Mutations in a minibinder against SdpR

The target is the transcriptional repressor SdpR.

Target sequence: MARAATTADVFNAIAEPRRRQLIGLLAEGEEAPVGDLVARMGLPQPTVSKHLGVLRKVGLVSVSQRGAQRLYRLNPGELKAVHDWVKSFERFWAHQIDRIKERAERRAAEIRENN

Starting binder sequence: SLSPEEKKEKLLKDLKSFMHEVLTGIINKGAEKLNKEIEKENGGEVAELIKKFAKEDIEEQAKKFYKSADKNAKAIVKASQ

The two are predicted to dock like this:
């Protein structure tokens, strides 16, 4: 019985640079035919299909059929764990930058008062 | 095809590389923000203090974040066993 995708499964799925490239292409629009993705990746179709399969298994992409075409779309909500990790780091770093500025302003004021 | 051990090693390498790339981007964006603040001060006392405190603090904090990312990558690969 297959287990549900975890945060680790999502990170592992996007660790591969080619899969991040696919995510970027899908993020440009709502849906893309598999043939368009193959052409834009510049890779053999079996390779692209394998990467899309990995992304589909963890829920990062969905596939649907429209006539003879298979259409892939990104499920951006499934990147929440990655998004949260990035935002937490961004918040800590922005805070450190602001503290440097505040410290410099406070020190400058102290120097003026003592001279 | 890759052995199980080779797949694990590639995954760890790729995950570390990904996390480091993201962190480097965030660190560089912060440096750009500080440089703009230094330019606004036009060589004044605050600008020189920002340069001094940035030199003292940012490199060490960045090293801590890269170390934390390496730890996270190892934990993620272990959890996928």
């Amino acid at each position: 019985m297959a287990r549900a995708a975890t945060t680790a499964d999502v990170f592992n799925a996007i660790a591969e640079p080619r899969r991040r490239q696919l995510i970027g292409l899908l993020a440009e629009g709502e849906e893309a035919p598999v043939g368009d993705l193959v052409a834009r990746m510049g890779l053999p179709q079996p390779t692209v299909s394998k990467h899309l399969g990995v992304l589909r298994k963890v829920g990062l992409v969905s596939v649907s059929q429209r006539g003879a075409q298979r259409l892939y779309r990104l499920n951006p909500g499934e990147l929440k764990a990655v998004h949260d990790w990035v935002k937490s780091f961004e918040r800590f770093w922005a805070h450190q930058i602001d503290r440097i500025k505040e410290r410099a302003e406070r020190r400058a004021a102290e120097i003026r008062e003592n001279n | 095809s890759l052995s199980p051990e080779e797949k694990k090693e590639k995954l760890l390498k790729d995950l570390k590389s990904f996390m480091h790339e993201v962190l480097t981007g965030i660190i560089n964006k912060g440096a750009e923000k500080l440089n703009k603040e230094i330019e606004k001060e036009n060589g004044g006392e605050v600008a020189e203090l920002i340069k001094k405190f940035a030199k003292e603090d940012i490199e060490e904090q960045a090293k801590k974040f890269y170390k934390s990312a390496d730890k996270n990558a190892k934990a993620i690969v272990k959890a996928s066993q």

Every structure and binding effect here is a computer prediction, not a measurement.

Mutant 1. E45->A/V46->L ranks level with the starting design, which remains the parent, the best design so far. In the binder's second helix, A45 gives up the glutamate's packing against target A108 and I111. Next door, L46 settles against target A104 and E105, which valine only grazes. The loss and the gain may offset each other.

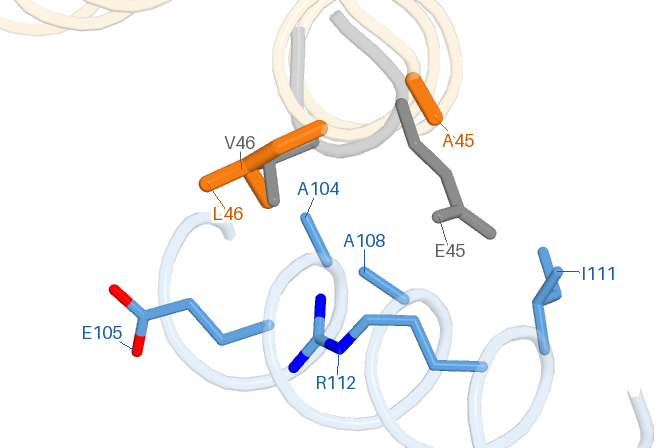
E45->A/V46->L beside target A104, E105, A108, I111 and R112, with old side chains gray, new ones orange and target residues blue. Each close-up shows one of several predicted models, with close polar atoms joined by dashes; some don't hold up in repeat predictions, and the text doesn't count them.

Mutant 2. F65->M/I76->Q outperforms the parent in silico, and both mutations carry forward. In the second helix, flexible M65 meets the same target aromatics as the phenylalanine: F89, F92 and W93. Binder Q76 keeps contact with target F11 and adds backbone-mediated hydrogen bonds with target A8 and N12. Either a better aromatic fit or the new polar contacts could account for the improvement.

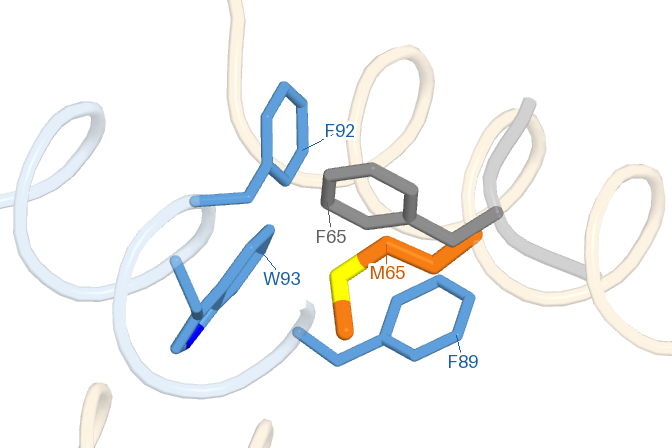
F65->M with target F89, F92 and W93.

Mutant 3. I27->V/A62->P scores far below the parent. Binder I27, in the first helix, and A62, in the second, both touch target W93 in the parent, but the mutant cannot be placed reliably on the target. Proline lacks the amide hydrogen that a helix needs, making it the likelier culprit, though the shorter valine may contribute.

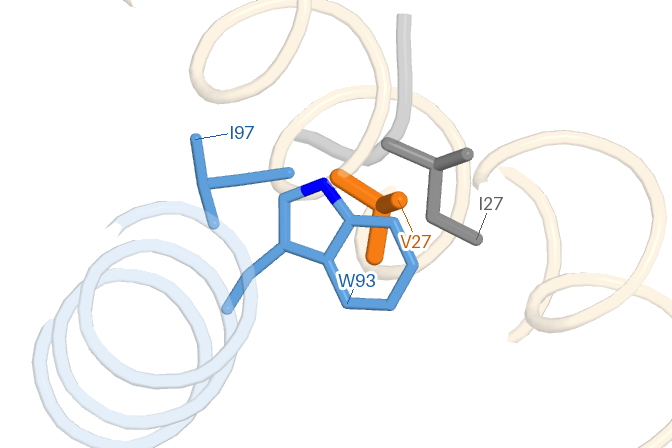
I27->V overlaid on the parent's pose, near target W93 and I97.

Mutant 4. L15->H/V22->A brings a large predicted loss. In the first helix, H15 retains leucine's contacts with target F11 and A15 and adds a hydrogen bond to target N12. Binder A22 hardly reaches target W85, whereas valine rests against both W85 and V86. The new bond apparently cannot make up for thinner hydrophobic packing, a polar ring in a nonpolar site, or both.

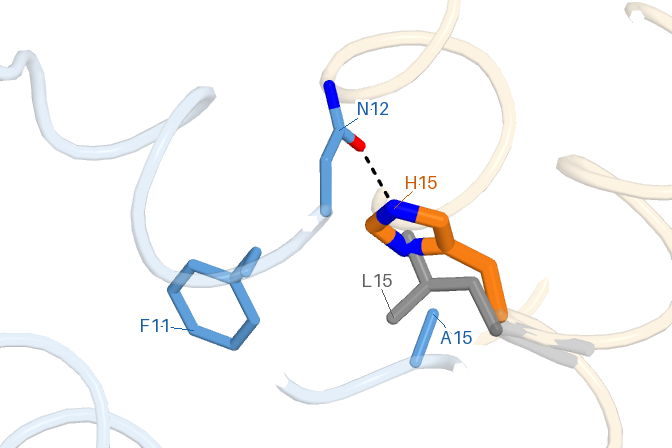
L15->H with target F11, N12 and A15.

Mutant 5. D14->N/E37->Q leaves predicted binding essentially unchanged, and the parent stays. In the first helix, N14 still touches target A15 and removes a negative charge beside target E16. Binder Q37 stays against target K101 without the salt bridge, which binder E41 now supplies. Binder K10 loses its bridge to target E16, so the electrostatic changes may roughly cancel.

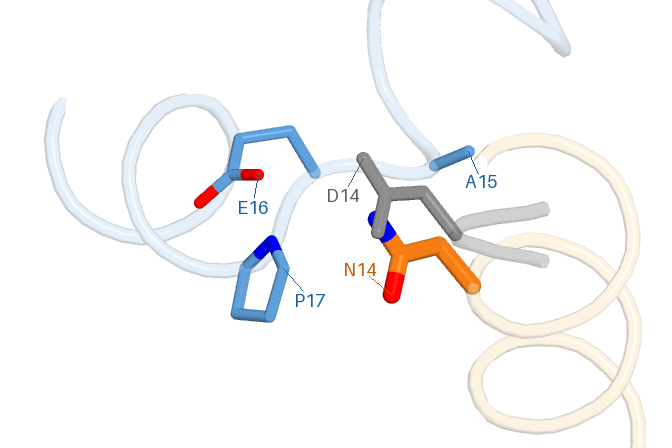
D14->N beside target A15, E16 and P17.

Mutant 6. M19->L/M65->A ranks far worse than the parent, and its bound arrangement is uncertain. In the parent, binder M19 lies against target F11 and W85, and M65 against target F89, F92 and W93. Alanine is probably too short to cover that aromatic patch, while branched leucine may fit differently from methionine. Their effects cannot be separated.

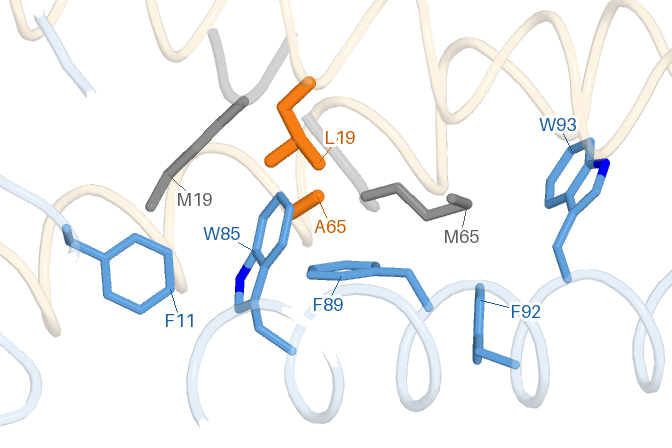
M19->L/M65->A overlaid on the parent's pose, with target F11, W85, F89, F92 and W93.

Mutant 7. F18->W/A69->L is predicted to diminish binding sharply. In the first helix, W18 keeps phenylalanine's contacts with target I14 and R20 and also reaches F11, V82 and W85. In the second, L69 makes no lasting target contact, where alanine skims target W85 and F89. Binder V22 and L23 lose their packing with target V86 and W85, respectively, suggesting that the added bulk displaces useful neighbours.

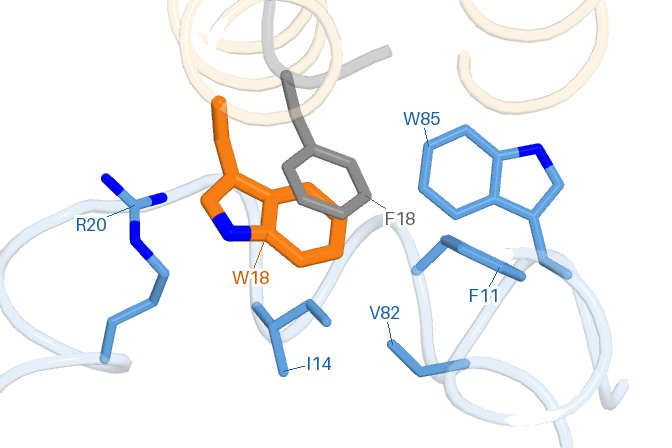
F18->W among target F11, I14, R20, V82 and W85.

Mutant 8. D14->A/S80->E underperforms badly in silico and yields no trustworthy complex. In the parent, binder D14 touches target A15, and S80, near the end of the second helix, hydrogen-bonds to target N12. Mutant 5 tolerates losing the charge at position 14, so the trouble more plausibly comes from alanine's small size or from a long, charged glutamate replacing serine.

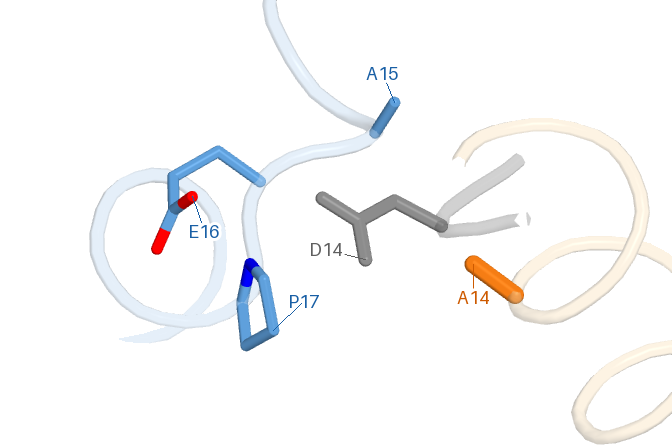
D14->A overlaid on the parent's pose, near target A15, E16 and P17.

Mutant 9. With I50->Y/V77->T, the design falls far below the parent in rank. Both sites are in the second helix, where the parent's I50 sits against target A104 and V77 just brushes target N12. Tyrosine may crowd the close approach to alanine, and threonine adds polarity, but the modelled complex is too uncertain to show a cause.

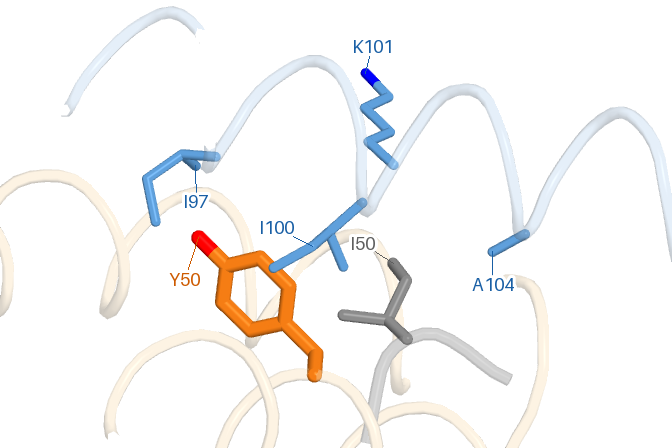
I50->Y overlaid on the parent's pose, with target I97, I100, K101 and A104.

Mutant 10. D14->E/I58->A gives a large predicted loss, with no dependable placement on the target. Binder E14 preserves the negative charge that the parent holds near target E16. Alanine removes most of I58, a second-helix side chain that contacts target W93 and I100. A resulting hydrophobic gap is a reasonable explanation, although this pair does not isolate it.

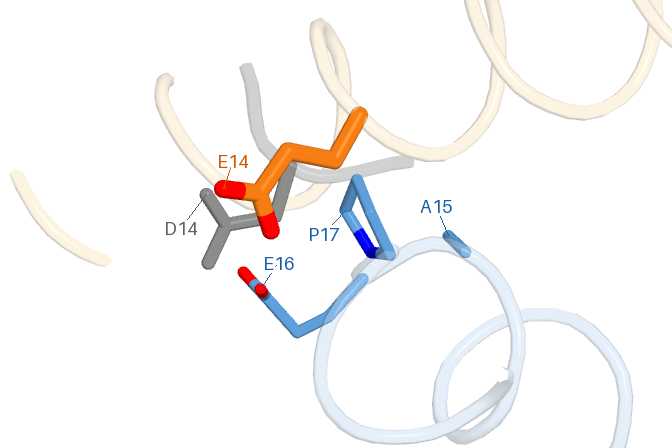
D14->E beside target A15, E16 and P17.

Mutant 11. E45->D/A69->S ranks much worse than the parent, and its binding mode is unresolved. Aspartate shortens a binder side chain that reaches target A108 and I111, while serine adds a hydroxyl near target W85 and F89. Both favor helices less than the residues they replace, which could weaken the second helix. The parent's modest contacts here do not explain so large a drop.

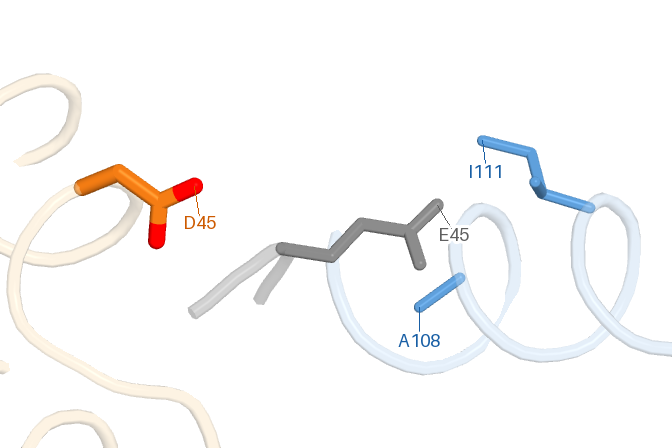
E45->D overlaid on the parent's pose, near target A108 and I111.

Mutant 12. I50->V/S68->W is predicted to diminish binding greatly, and no credible complex emerges. Valine trims the binder side chain facing target A104. Farther along the second helix, tryptophan replaces a small serine that already touches target F89. Crowding there is plausible, but a cost from changing I50 cannot be excluded.

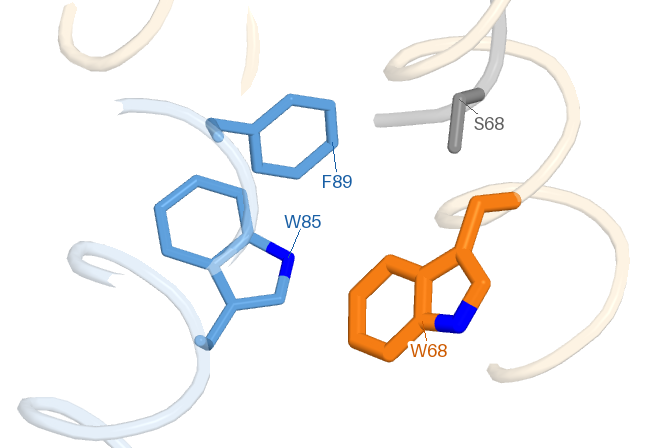
S68->W overlaid on the parent's pose, beside target W85 and F89.

Mutant 13. D14->V/E45->D scores below the parent. Binder V14 keeps contact with target A15, but D45 no longer holds target A108 and I111. The salt bridge from binder K10 to target E16 also goes, as does packing between binder L49 and target A104, and these losses may add up. Because E45->D allows a defined complex here, A69->S or the combination looks more responsible for the result in mutant 11.

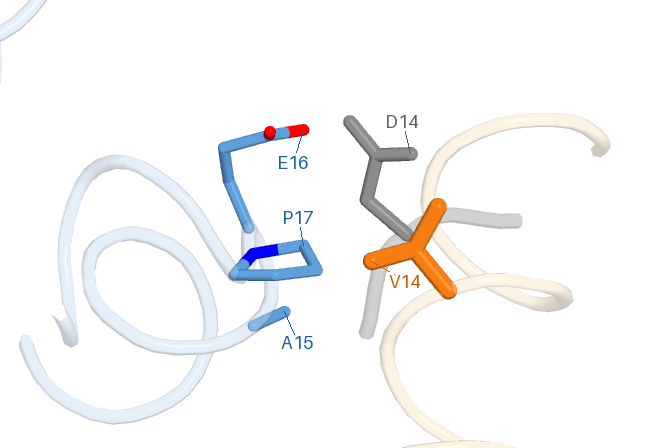
D14->V beside target A15, E16 and P17.

Mutant 14. N72->Q/Q76->I is predicted to boost binding, and this mutant becomes the parent. In the second helix, N72 scarcely reaches target W85, whereas the longer Q72 hydrogen-bonds to it and lies against target F89. Binder position 76 returns to isoleucine, trading its hydrogen bonds for nonpolar packing with target A8 and F11. Glutamine's reach is an attractive explanation, though the reversion may contribute. The Q76 hydrogen bonds from mutant 2 appear dispensable.

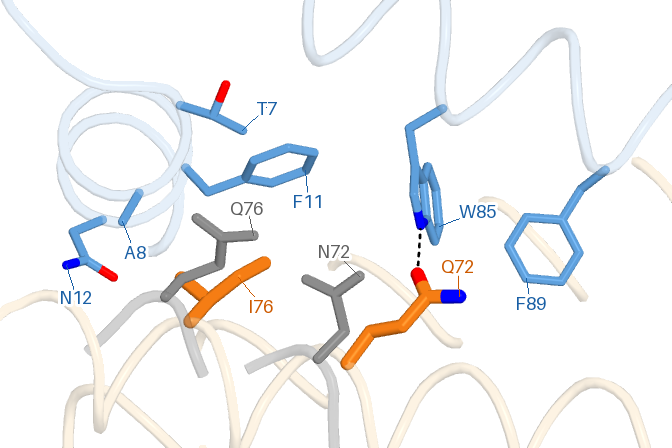
N72->Q/Q76->I with target A8, F11, N12, W85 and F89.

Mutant 15. A54->L/Q61->F underperforms the new parent in silico. In the second helix, L54 presses against target I100, which alanine only skims, and F61 extends glutamine's contact with target W93 to F89, F92, Q96 and I100. However, binder I27 loses its backbone hydrogen bond to target W93, and binder D57 and I58 lose packing with target I100 and I97, respectively. The larger side chains may gain their contacts at the expense of the existing fit.

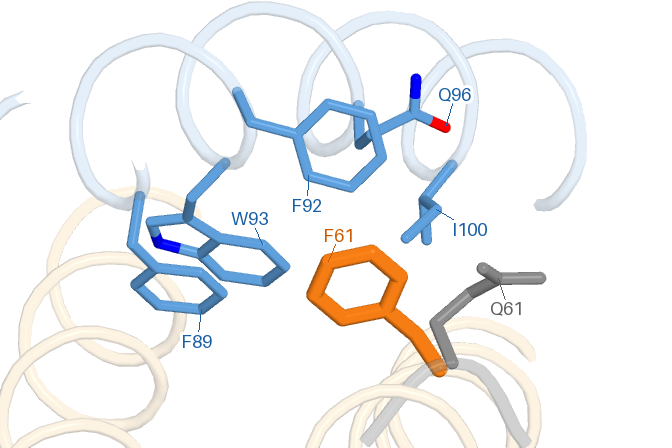
Q61->F among target F89, F92, W93, Q96 and I100.

Mutant 16. For F18->G/L23->F, the predicted loss is large. In this parent, F18 of the first helix nestles among target F11, I14, R20 and V82, while glycine retains only a faint contact with R20. Binder F23 meets target W85 and F89, just as leucine does. Removing the F18 ring probably dominates, since glycine both empties the site and tends to loosen a helix.

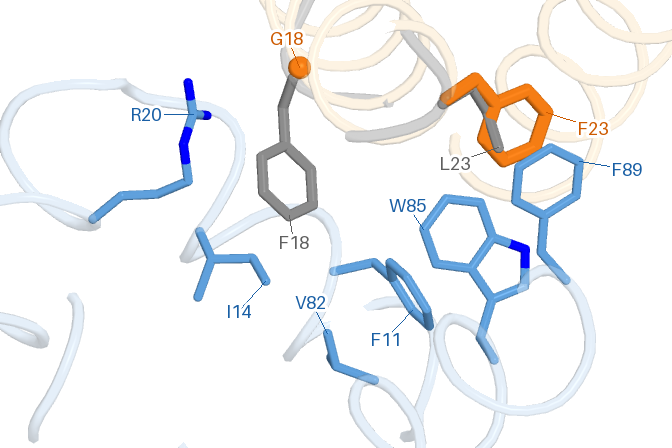
F18->G/L23->F with target F11, I14, R20, V82, W85 and F89.

Mutant 17. I26->M/I58->V scores about even with the parent and is not carried forward. In the first helix, M26 reproduces isoleucine's packing with target F89, E90 and W93 and its backbone hydrogen bond to W93. Binder V58 loses target I97 but holds W93 and I100. Both sites seem to accept conservative hydrophobic replacements that preserve most of the packing.

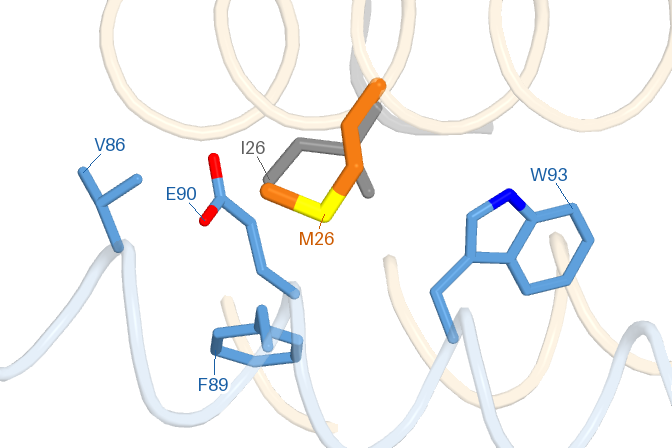
I26->M with target V86, F89, E90 and W93.

The best design overall is mutant 14, which ranks far better than the start and has a confidently predicted interface. With position 76 restored, its net mutations are F65->M/N72->Q.

Final binder sequence: SLSPEEKKEKLLKDLKSFMHEVLTGIINKGAEKLNKEIEKENGGEVAELIKKFAKEDIEEQAKKMYKSADKQAKAIVKASQ

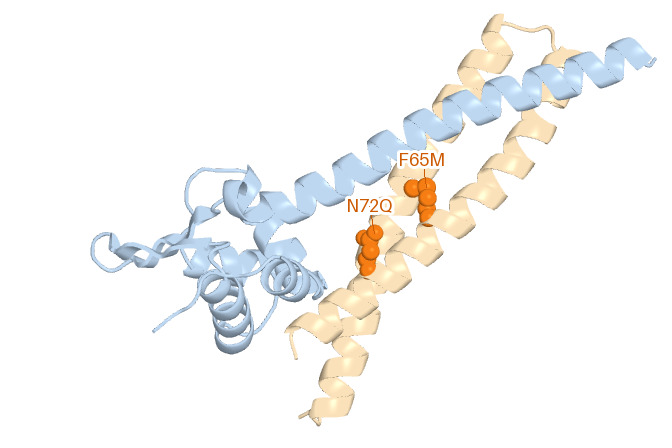
The final complex, with the target pale blue, the binder pale orange and the side chains from F65->M/N72->Q as orange spheres.

Against SdpR, the predictions favor two intact helices that cover the target's aromatic surface with closely fitted hydrophobic side chains. Binder L15, F18, M19 and I76 surround target F11, with the F18 ring also reaching target I14, R20 and V82. Medium-sized nonpolar residues at binder positions 22, 23, 26, 27 and 58 follow target W85, F89, W93 and I100. The best-ranked combination places methionine at 65 against target F89, F92 and W93, and glutamine at 72 within hydrogen-bonding reach of target W85, though neither mutation is tested alone.

Around this core, the favored design pairs binder K10 with target E16, E37 and E41 with target K101, E56 with target R107, and D57 with target R103. It also keeps binder I50 against target A104 and S80 bonded to target N12. Some exchange of peripheral charges appears tolerable.

Allowing for the ambiguity of paired mutations, the predictions argue against cutting binder positions 18, 22, 58 or 65 down to alanine or glycine, putting proline within a helix, or replacing I50 or A69. They also disfavor larger aromatics at binder positions 18, 61 and 68, even where the new ring touches more of the target.